Target: YALI0B11308p, from the yeast *Yarrowia*, in a sequence that may be a single domain of the protein: MAQTLTSIKDFLATCSRDDVESVTVKYSANDTKFKIRCPRMLYTLTVDDRTKADKIVQSLPSSIKIIKIGK
Starting binder, a minibinder: NSSFKKFLRKMLRKRIKIIYKENKKLSKSQEKSIKVIEKIIKSNDHKEAFKKGIEIMEELIKKDKKEKKFLQKILDMLRLMRVAYLFEQ

Modelled complex:
Amino acid sequence: MAQTLTSIKDFLATCSRDDVESVTVKYSANDTKFKIRCPRMLYTLTVDDRTKADKIVQSLPSSIKIIKIGK
Amino acid sequence: NSSFKKFLRKMLRKRIKIIYKENKKLSKSQEKSIKVIEKIIKSNDHKEAFKKGIEIMEELIKKDKKEKKFLQKILDMLRLMRVAYLFEQ
Repeated sequence: MAQTLTSIKDFLATCSRDDVESVTVKYSANDTKFKIRCPRMLYTLTVDDRTKADKIVQSLPSSIKIIKIGK
Repeated sequence: NSSFKKFLRKMLRKRIKIIYKENKKLSKSQEKSIKVIEKIIKSNDHKEAFKKGIEIMEELIKKDKKEKKFLQKILDMLRLMRVAYLFEQ
């Protein structure tokens, strides 16, 4: 199942879950998508601003598996 | 944004409750990490409070390898919360 996150607040809360398996960062021409994989759910935050996206990438937890695609 | 600041304080208080629930006895480093979190909660200047709290946590991790996984988890949380706070400015 998949769910769209619409705010950094919801992204922060979701990344704080104990059951997060990985975070995928997918770089595209017009946006960057942050996909939080949990056992049954995939949560996606879309960030249009590349500068904001880069700051989020730099702050992703080191304890979580991070997968980067594209660029 | 006062609503977002309330959210951050709520998350930080929840983390403290989890730490106490999961650990019957706390090491010196774990106690100091709680004090770092409490100082951020009490601050009116979250921008500076997160910056200073992160610096303290980075120093704690360098000095206490035994509690590295515990301290790293808190540091990761603070770093992500700081970025979220700055985006809400």

Structures and binding outcomes alike are computed from modelled interfaces; nothing here has been measured in the laboratory.

## Variant 1: Leu80→Phe

This substitution on binder helix 4 is predicted to impair binding. In the starting design, the first incumbent, Leu80 packs against the target's Leu12, Cys15 and Ser59, a largely nonpolar spot between two target helices. With Phe80 the model gives no pose firm enough to read contacts from. Phenylalanine is also nonpolar, so its larger, aromatic side chain is the likelier problem. Leu80 stays.

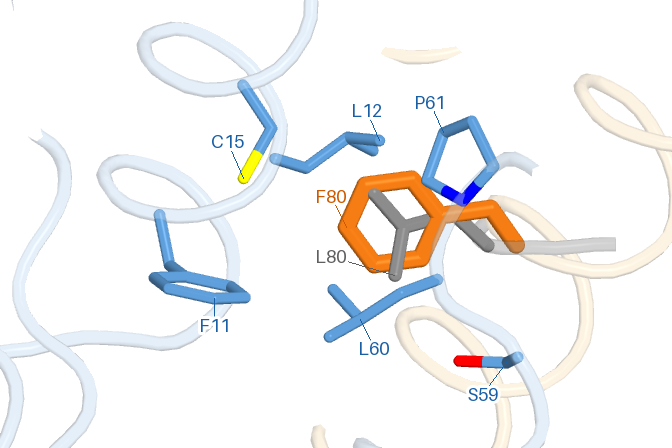
Leu80→Phe on the binder, with the old side chain in gray, the new one in orange, and target residues including Leu12, Cys15 and Ser59 in blue. These views use one predicted model apiece and draw its polar contacts as dashes; some don't hold up in repeat predictions, and the text doesn't count them.

## Variant 2: Leu80→Val, Val83→Leu and Ala84→Ile

Together, these three helix 4 substitutions are predicted to weaken binding greatly. In the incumbent, Leu80 packs on Leu12, Cys15 and Ser59 of the target, Val83 packs on Ile56 and Ser59, and Ala84 lightly grazes Ile8 and Leu12. None of the three new side chains has a reliably placed pose. All the changes swap one nonpolar residue for another, so altered size and shape may be to blame, but nothing here separates the three. The starting design remains the incumbent.

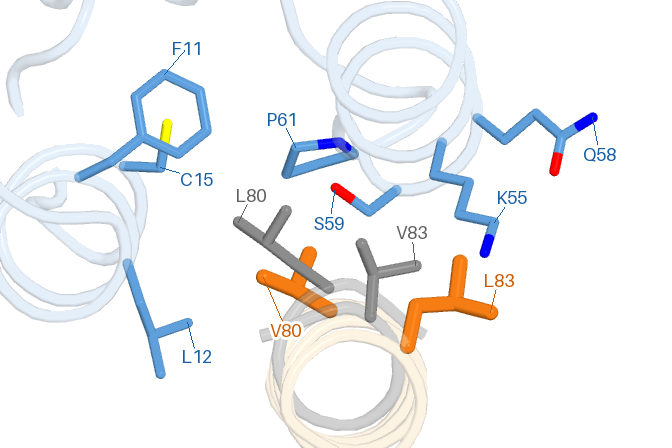
Leu80→Val and Val83→Leu on the binder, near target residues including Leu12, Cys15 and Ser59.

## Variant 3: Glu38→Lys, Met77→Ile and Ala84→Phe

With these three substitutions, predicted binding is stronger. Residue 38, on helix 2, has no steady target contact before or after. On helix 4, Ile77 makes slight contact with the target's Ser16, where Met77 had no steady contact. Phe84 packs on Ile8, Phe11, Leu12 and Ile56, far more than Ala84 reached.

Elsewhere, the binder's Ser3 gains a hydrogen bond to the target's Lys9, and its Lys73 gains hydrogen bonds to the backbone of Ser16 and Arg17. The added nonpolar contact at 84 may help, but the changes came together and none can be credited alone. All three carry forward in the new incumbent.

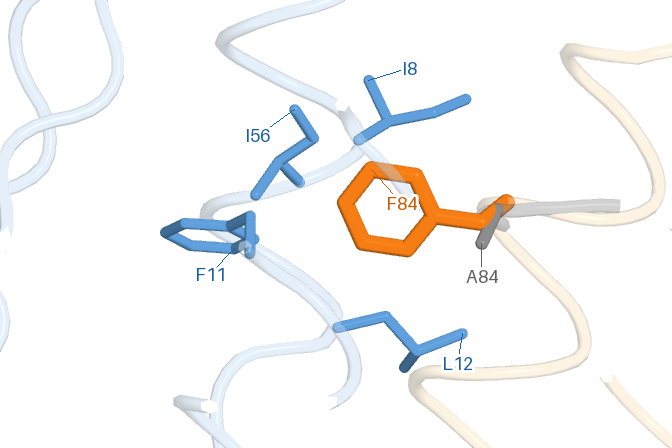
Ala84→Phe on the binder, beside Ile8, Phe11, Leu12 and Ile56 of the target.

## Variant 4: Lys5→Glu

Computed binding is essentially unchanged. Position 5, on helix 1, has no steady contact with the target as either lysine or glutamate, so even a reversal of charge has little to act on directly. The model does lose some of Lys73's contacts, with the backbone of Ser16 and with Asp18, yet the outcome barely moves. Lys5 stays in the incumbent.

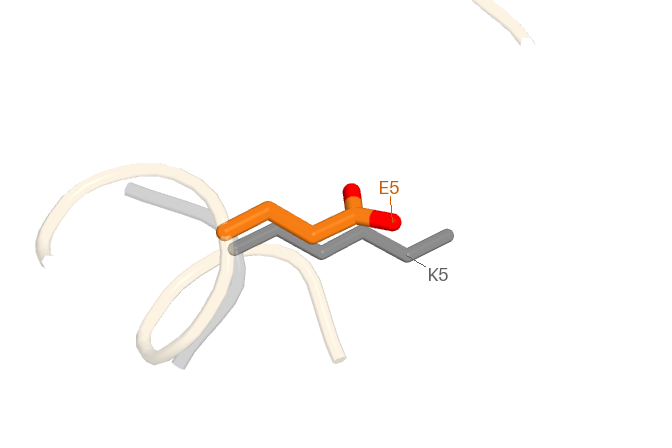
Lys5→Glu on the binder, with no target residue close enough to be drawn.

## Variant 5: Ile77→Val

The predicted effect is negative. This substitution removes a single carbon from a side chain that only brushes the target's Ser16, and Val77 brushes the same residue. The visible losses lie elsewhere: Lys73 no longer hydrogen-bonds to the backbone of Ser16, and Glu88 no longer packs on Ile8. How so small a trim would cause these losses is not clear from the contacts. The incumbent keeps Ile77.

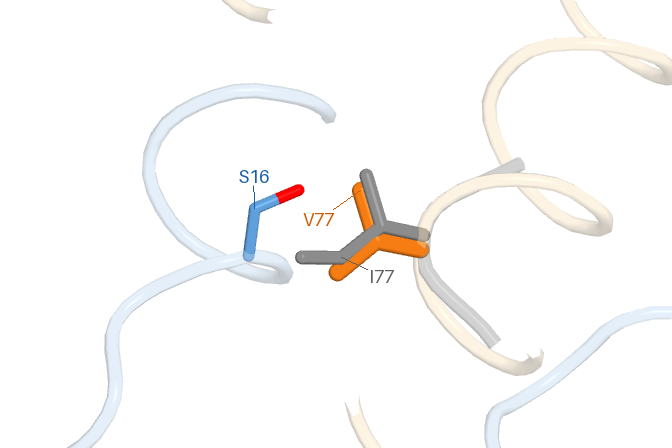
Ile77→Val on the binder, near Ser16 of the target.

## Variant 6: Phe7→Ile

This helix 1 substitution is predicted to destabilize the complex severely. In the incumbent, Phe7 packs on the target's Lys9 and Leu12, so it meets both a long, charged side chain and a nonpolar one. Ile7 has no dependable pose. Isoleucine is nonpolar too, which suggests that this spot needs the breadth or aromatic character of phenylalanine. Phe7 is retained.

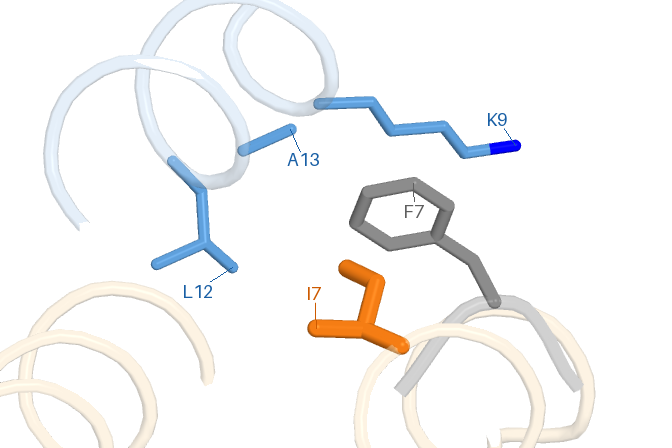
Phe7→Ile on the binder, laid onto the earlier design's pose, near Lys9, Leu12 and Ala13 of the target.

## Variant 7: Phe87→Asn

Computed binding goes down. Phe87, near the end of helix 4, packs on the target's Lys52, Lys55 and Ile56; Asn87 keeps only a glancing contact with Lys55. Met81 also loses its packing on Leu12, and Glu88 its packing on Ile8. A small, polar side chain is probably a poor substitute for a large nonpolar one beside Ile56. The incumbent is unchanged.

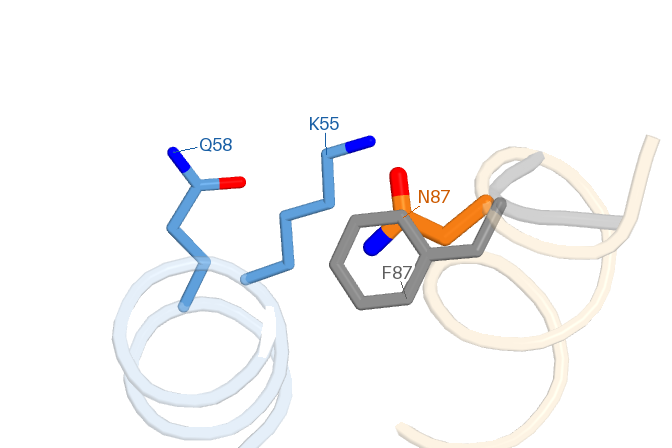
Phe87→Asn on the binder, with the old binder laid onto the new pose, near Lys55 and Gln58 of the target.

## Variant 8: Phe87→Arg

At the same position, arginine is predicted to impair binding badly. Phe87's neighbors on the target include two lysines, Lys52 and Lys55, and the new side chain has no trustworthy pose among them. Arginine is long enough to reach, but its positive charge would likely be repelled by theirs. Phe87 stays once more.

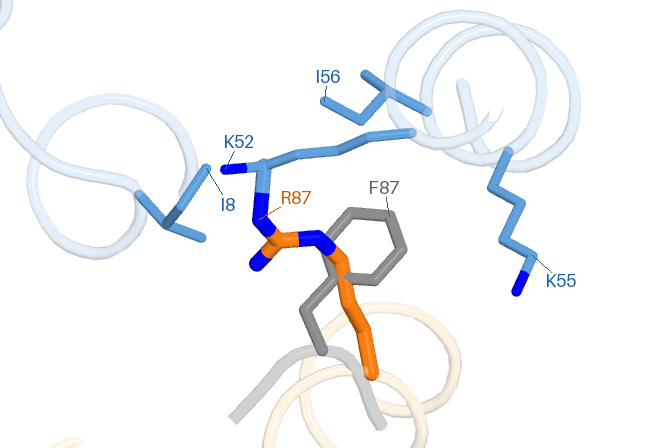
Phe87→Arg on the binder, near Ile8, Lys52, Lys55 and Ile56 of the target.

## Variant 9: Asp76→Leu

Predicted binding is far weaker. Asp76, on helix 4, packs on the target's Pro61 and forms hydrogen bonds with Ser62 and Ser63, including to their backbones. Leu76 cannot be placed with confidence. A leucine side chain cannot form hydrogen bonds, so the loss of that network plausibly accounts for the drop. Asp76 remains in the incumbent.

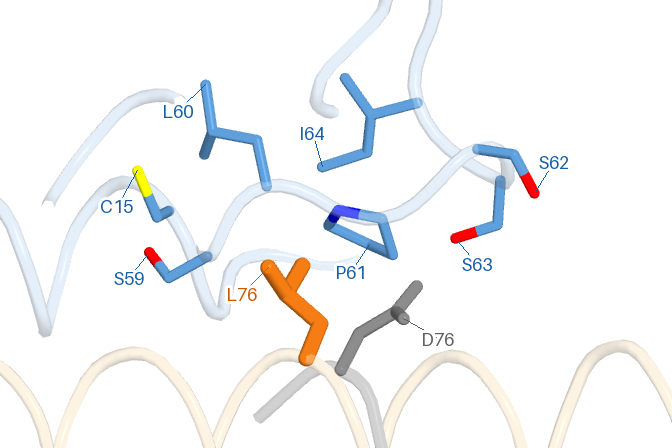
Asp76→Leu on the binder, near target residues including Pro61, Ser62 and Ser63.

## Variant 10: Phe84→Gly

The predicted effect is positive, and large. Phe84's packing on the target's Ile8, Phe11, Leu12 and Ile56 shrinks to a light touch on Ile8 and Leu12. Several neighbors shift in return: Phe4 now packs on Leu12, Leu80 on Ser16, and Leu86 on Lys55. Other contacts disappear, including Met11 with Leu12 and Leu80 with Ser59.

Glycine has no side chain to speak of, so the gain may come from the room it leaves for its neighbors. More contact at one position is evidently not always better. Gly84 joins the incumbent, alongside Lys38 and Ile77.

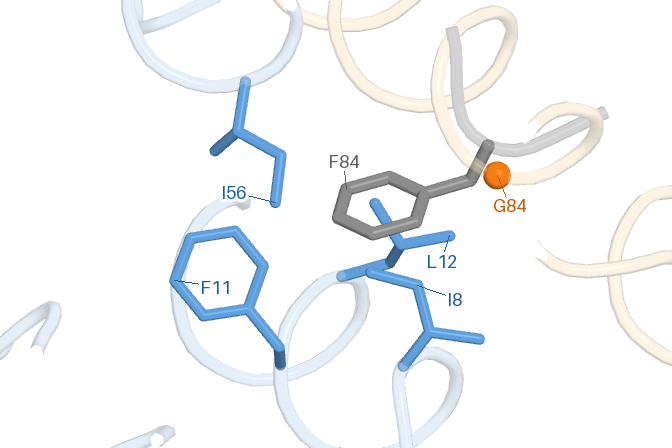
Phe84→Gly on the binder, near Ile8, Phe11, Leu12 and Ile56 of the target.

## Variant 11: Lys63→Ala

This helix 3 substitution leaves predicted binding about where it was. Neither Lys63 nor Ala63 has a steady contact with the target, so removing a long, charged side chain there costs nothing noticeable and gains nothing either. Lys63 stays.

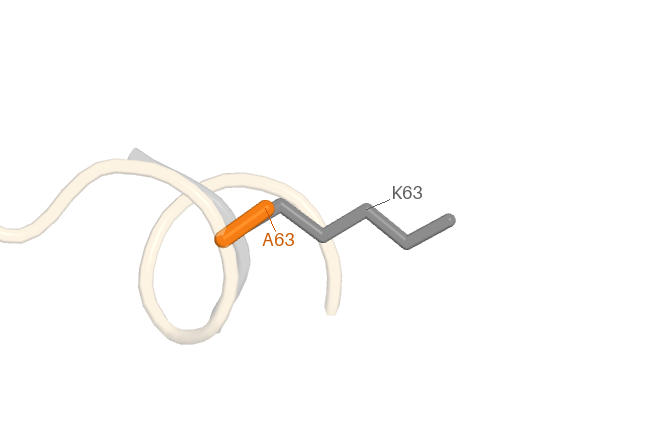
Lys63→Ala on the binder, with no target residue close enough to be drawn.

## Variant 12: Lys73→Asn

Computed binding falls sharply. Lys73, on helix 4, forms a salt bridge with the target's Asp18, whereas Asn73 makes no steady target contact. Nearby, Gln72 loses its hydrogen bond to Ser62, and Asp76 loses one to the backbone of Ser63. Asparagine is shorter and uncharged, so it cannot replace the salt bridge, which probably explains much of the loss. Lys73 is kept.

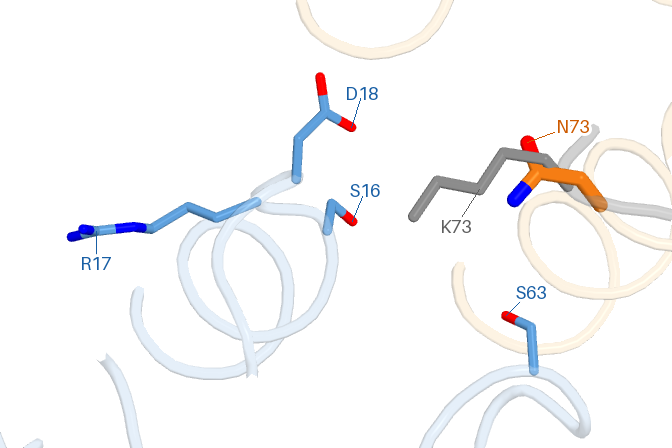
Lys73→Asn on the binder, near Ser16, Arg17, Asp18 and Ser63 of the target.

## Variant 13: Asp76→Trp

Tryptophan at position 76 is predicted to destabilize the complex strongly. Trp76 does find partners: it packs on the target's Cys15, Leu60, Pro61 and Ile64 and hydrogen-bonds to the backbone of Cys15. But Asp76's hydrogen bonds to Ser62 and Ser63 are gone, as is Gln72's to Ser62. The new packing apparently does not repay that polar loss. The incumbent holds.

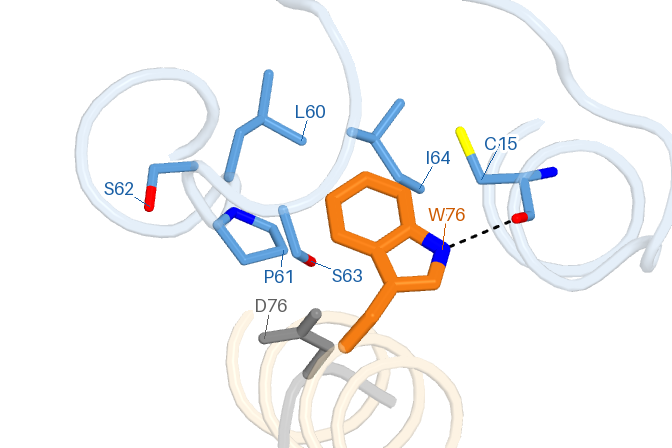
Asp76→Trp on the binder, near target residues including Cys15, Pro61, Ser62 and Ser63.

## Variant 14: Phe87→Ala

Predicted binding is much weaker. In the current incumbent, Phe87 packs on the target's Ile8, Lys52 and Ile56; Ala87 only grazes Lys52, and Leu86 loses its packing on Lys55. Alanine is nonpolar but probably too short to fill the space. Phe87 stays.

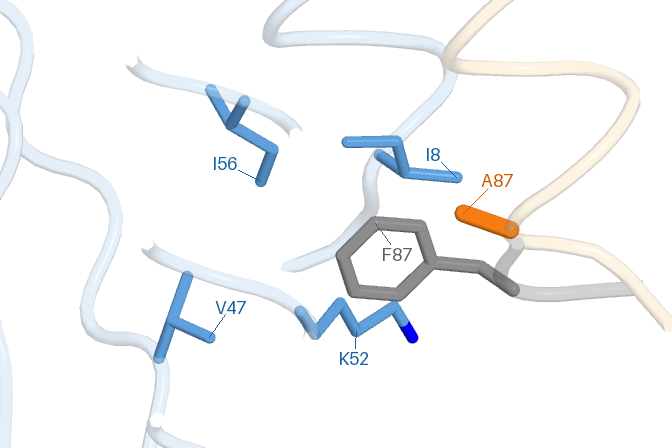
Phe87→Ala on the binder, near Ile8, Val47, Lys52 and Ile56 of the target.

## Variant 15: Arg15→Ile

This substitution is predicted to impair binding greatly. Arg15, on helix 1, forms a salt bridge with the target's Asp18 and a hydrogen bond to the backbone of Ser16. Ile15 has no clear pose, and its nonpolar side chain can make neither interaction, the likely reason for the drop. Arg15 remains.

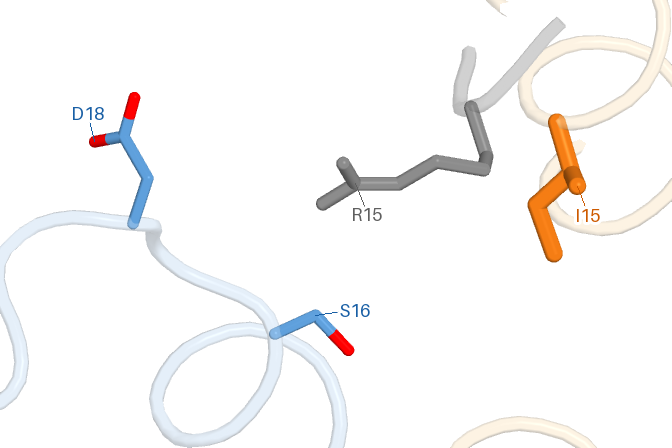
Arg15→Ile on the binder, near Ser16 and Asp18 of the target.

## Variant 16: Phe87→Gly

Computed binding drops steeply. Gly87 has no steady contact with the target, and the packing of Val83 on Ile56 and of Leu86 on Lys55 is lost too. As with alanine, the side chain is probably too small for this site. The incumbent still carries Phe87.

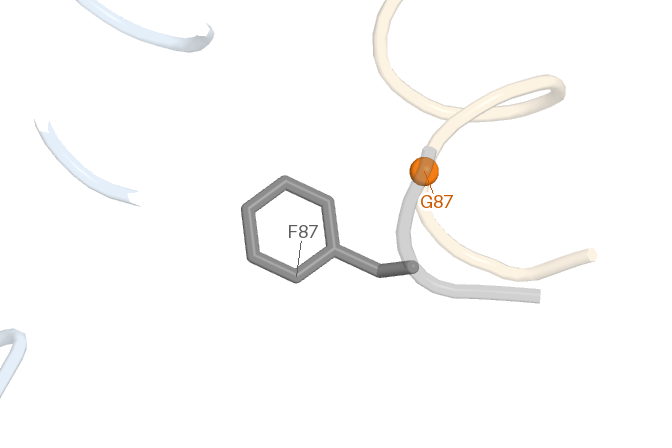
Phe87→Gly on the binder, with the old binder laid onto the new pose and no target residue close enough to be drawn.

## Variant 17: Phe87→Ile

Here the substitution is predicted to improve binding. Ile87 keeps the packing on the target's Lys52 and Ile56 but gives up Ile8, which Glu88 now packs against. Leu80 gains Pro61 and loses Ser16, while Val83 loses Ile56 and Leu86 loses Lys55. Isoleucine is smaller than phenylalanine yet still substantial and nonpolar, which may suit this site better. Ile87 enters the incumbent.

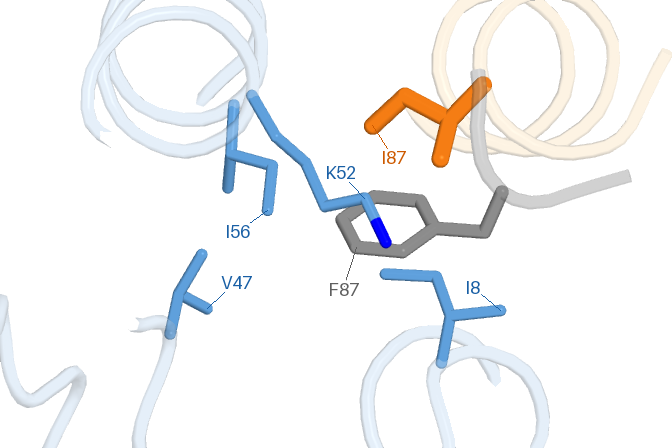
Phe87→Ile on the binder, near Ile8, Val47, Lys52 and Ile56 of the target.

## The best design

The last incumbent is the best overall, with far stronger predicted binding than the starting design. It differs by Glu38→Lys, Met77→Ile, Ala84→Gly and Phe87→Ile.

Final binder: NSSFKKFLRKMLRKRIKIIYKENKKLSKSQEKSIKVIKKIIKSNDHKEAFKKGIEIMEELIKKDKKEKKFLQKILDILRLMRVGYLIEQ

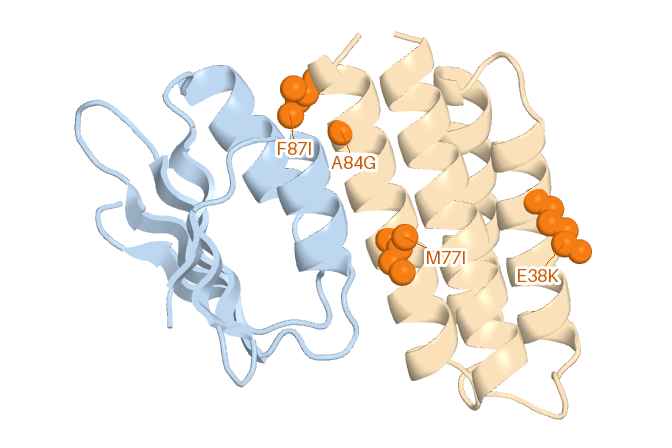
The whole final complex, with the target in pale blue, the binder in pale orange, and the side chains that differ from the start as orange spheres.

## What this target wants from a binder

The predictions favor a two-helix binding face with nonpolar packing flanked by polar anchors. On helix 1, Phe7 should stay aromatic, as far as one test with isoleucine shows. On helix 4, leucine is the safest choice at 80: phenylalanine is worse, and valine failed only in company. Position 87 wants a mid-sized to large nonpolar side chain, with isoleucine ahead of phenylalanine; polar asparagine, charged arginine, and tiny alanine or glycine all lose.

The anchors look just as demanding. The target's Asp18 calls for positive charge, supplied by Arg15 and Lys73, and its Ser62 and Ser63 call for a hydrogen-bonding partner such as Asp76. Nonpolar or aromatic replacements at 76 fare badly, even when they find new packing.

At position 84, glycine clearly beats phenylalanine, so bulk there is best avoided. Ile77 is preferred to valine, though its advantage over the original methionine was never isolated, and neither was any effect of Lys38. Positions 5 and 63, away from the target, tolerate change but offer little. One open question is Glu22, whose negative charge lies close to Asp18 in the final model; no substitution was tried there.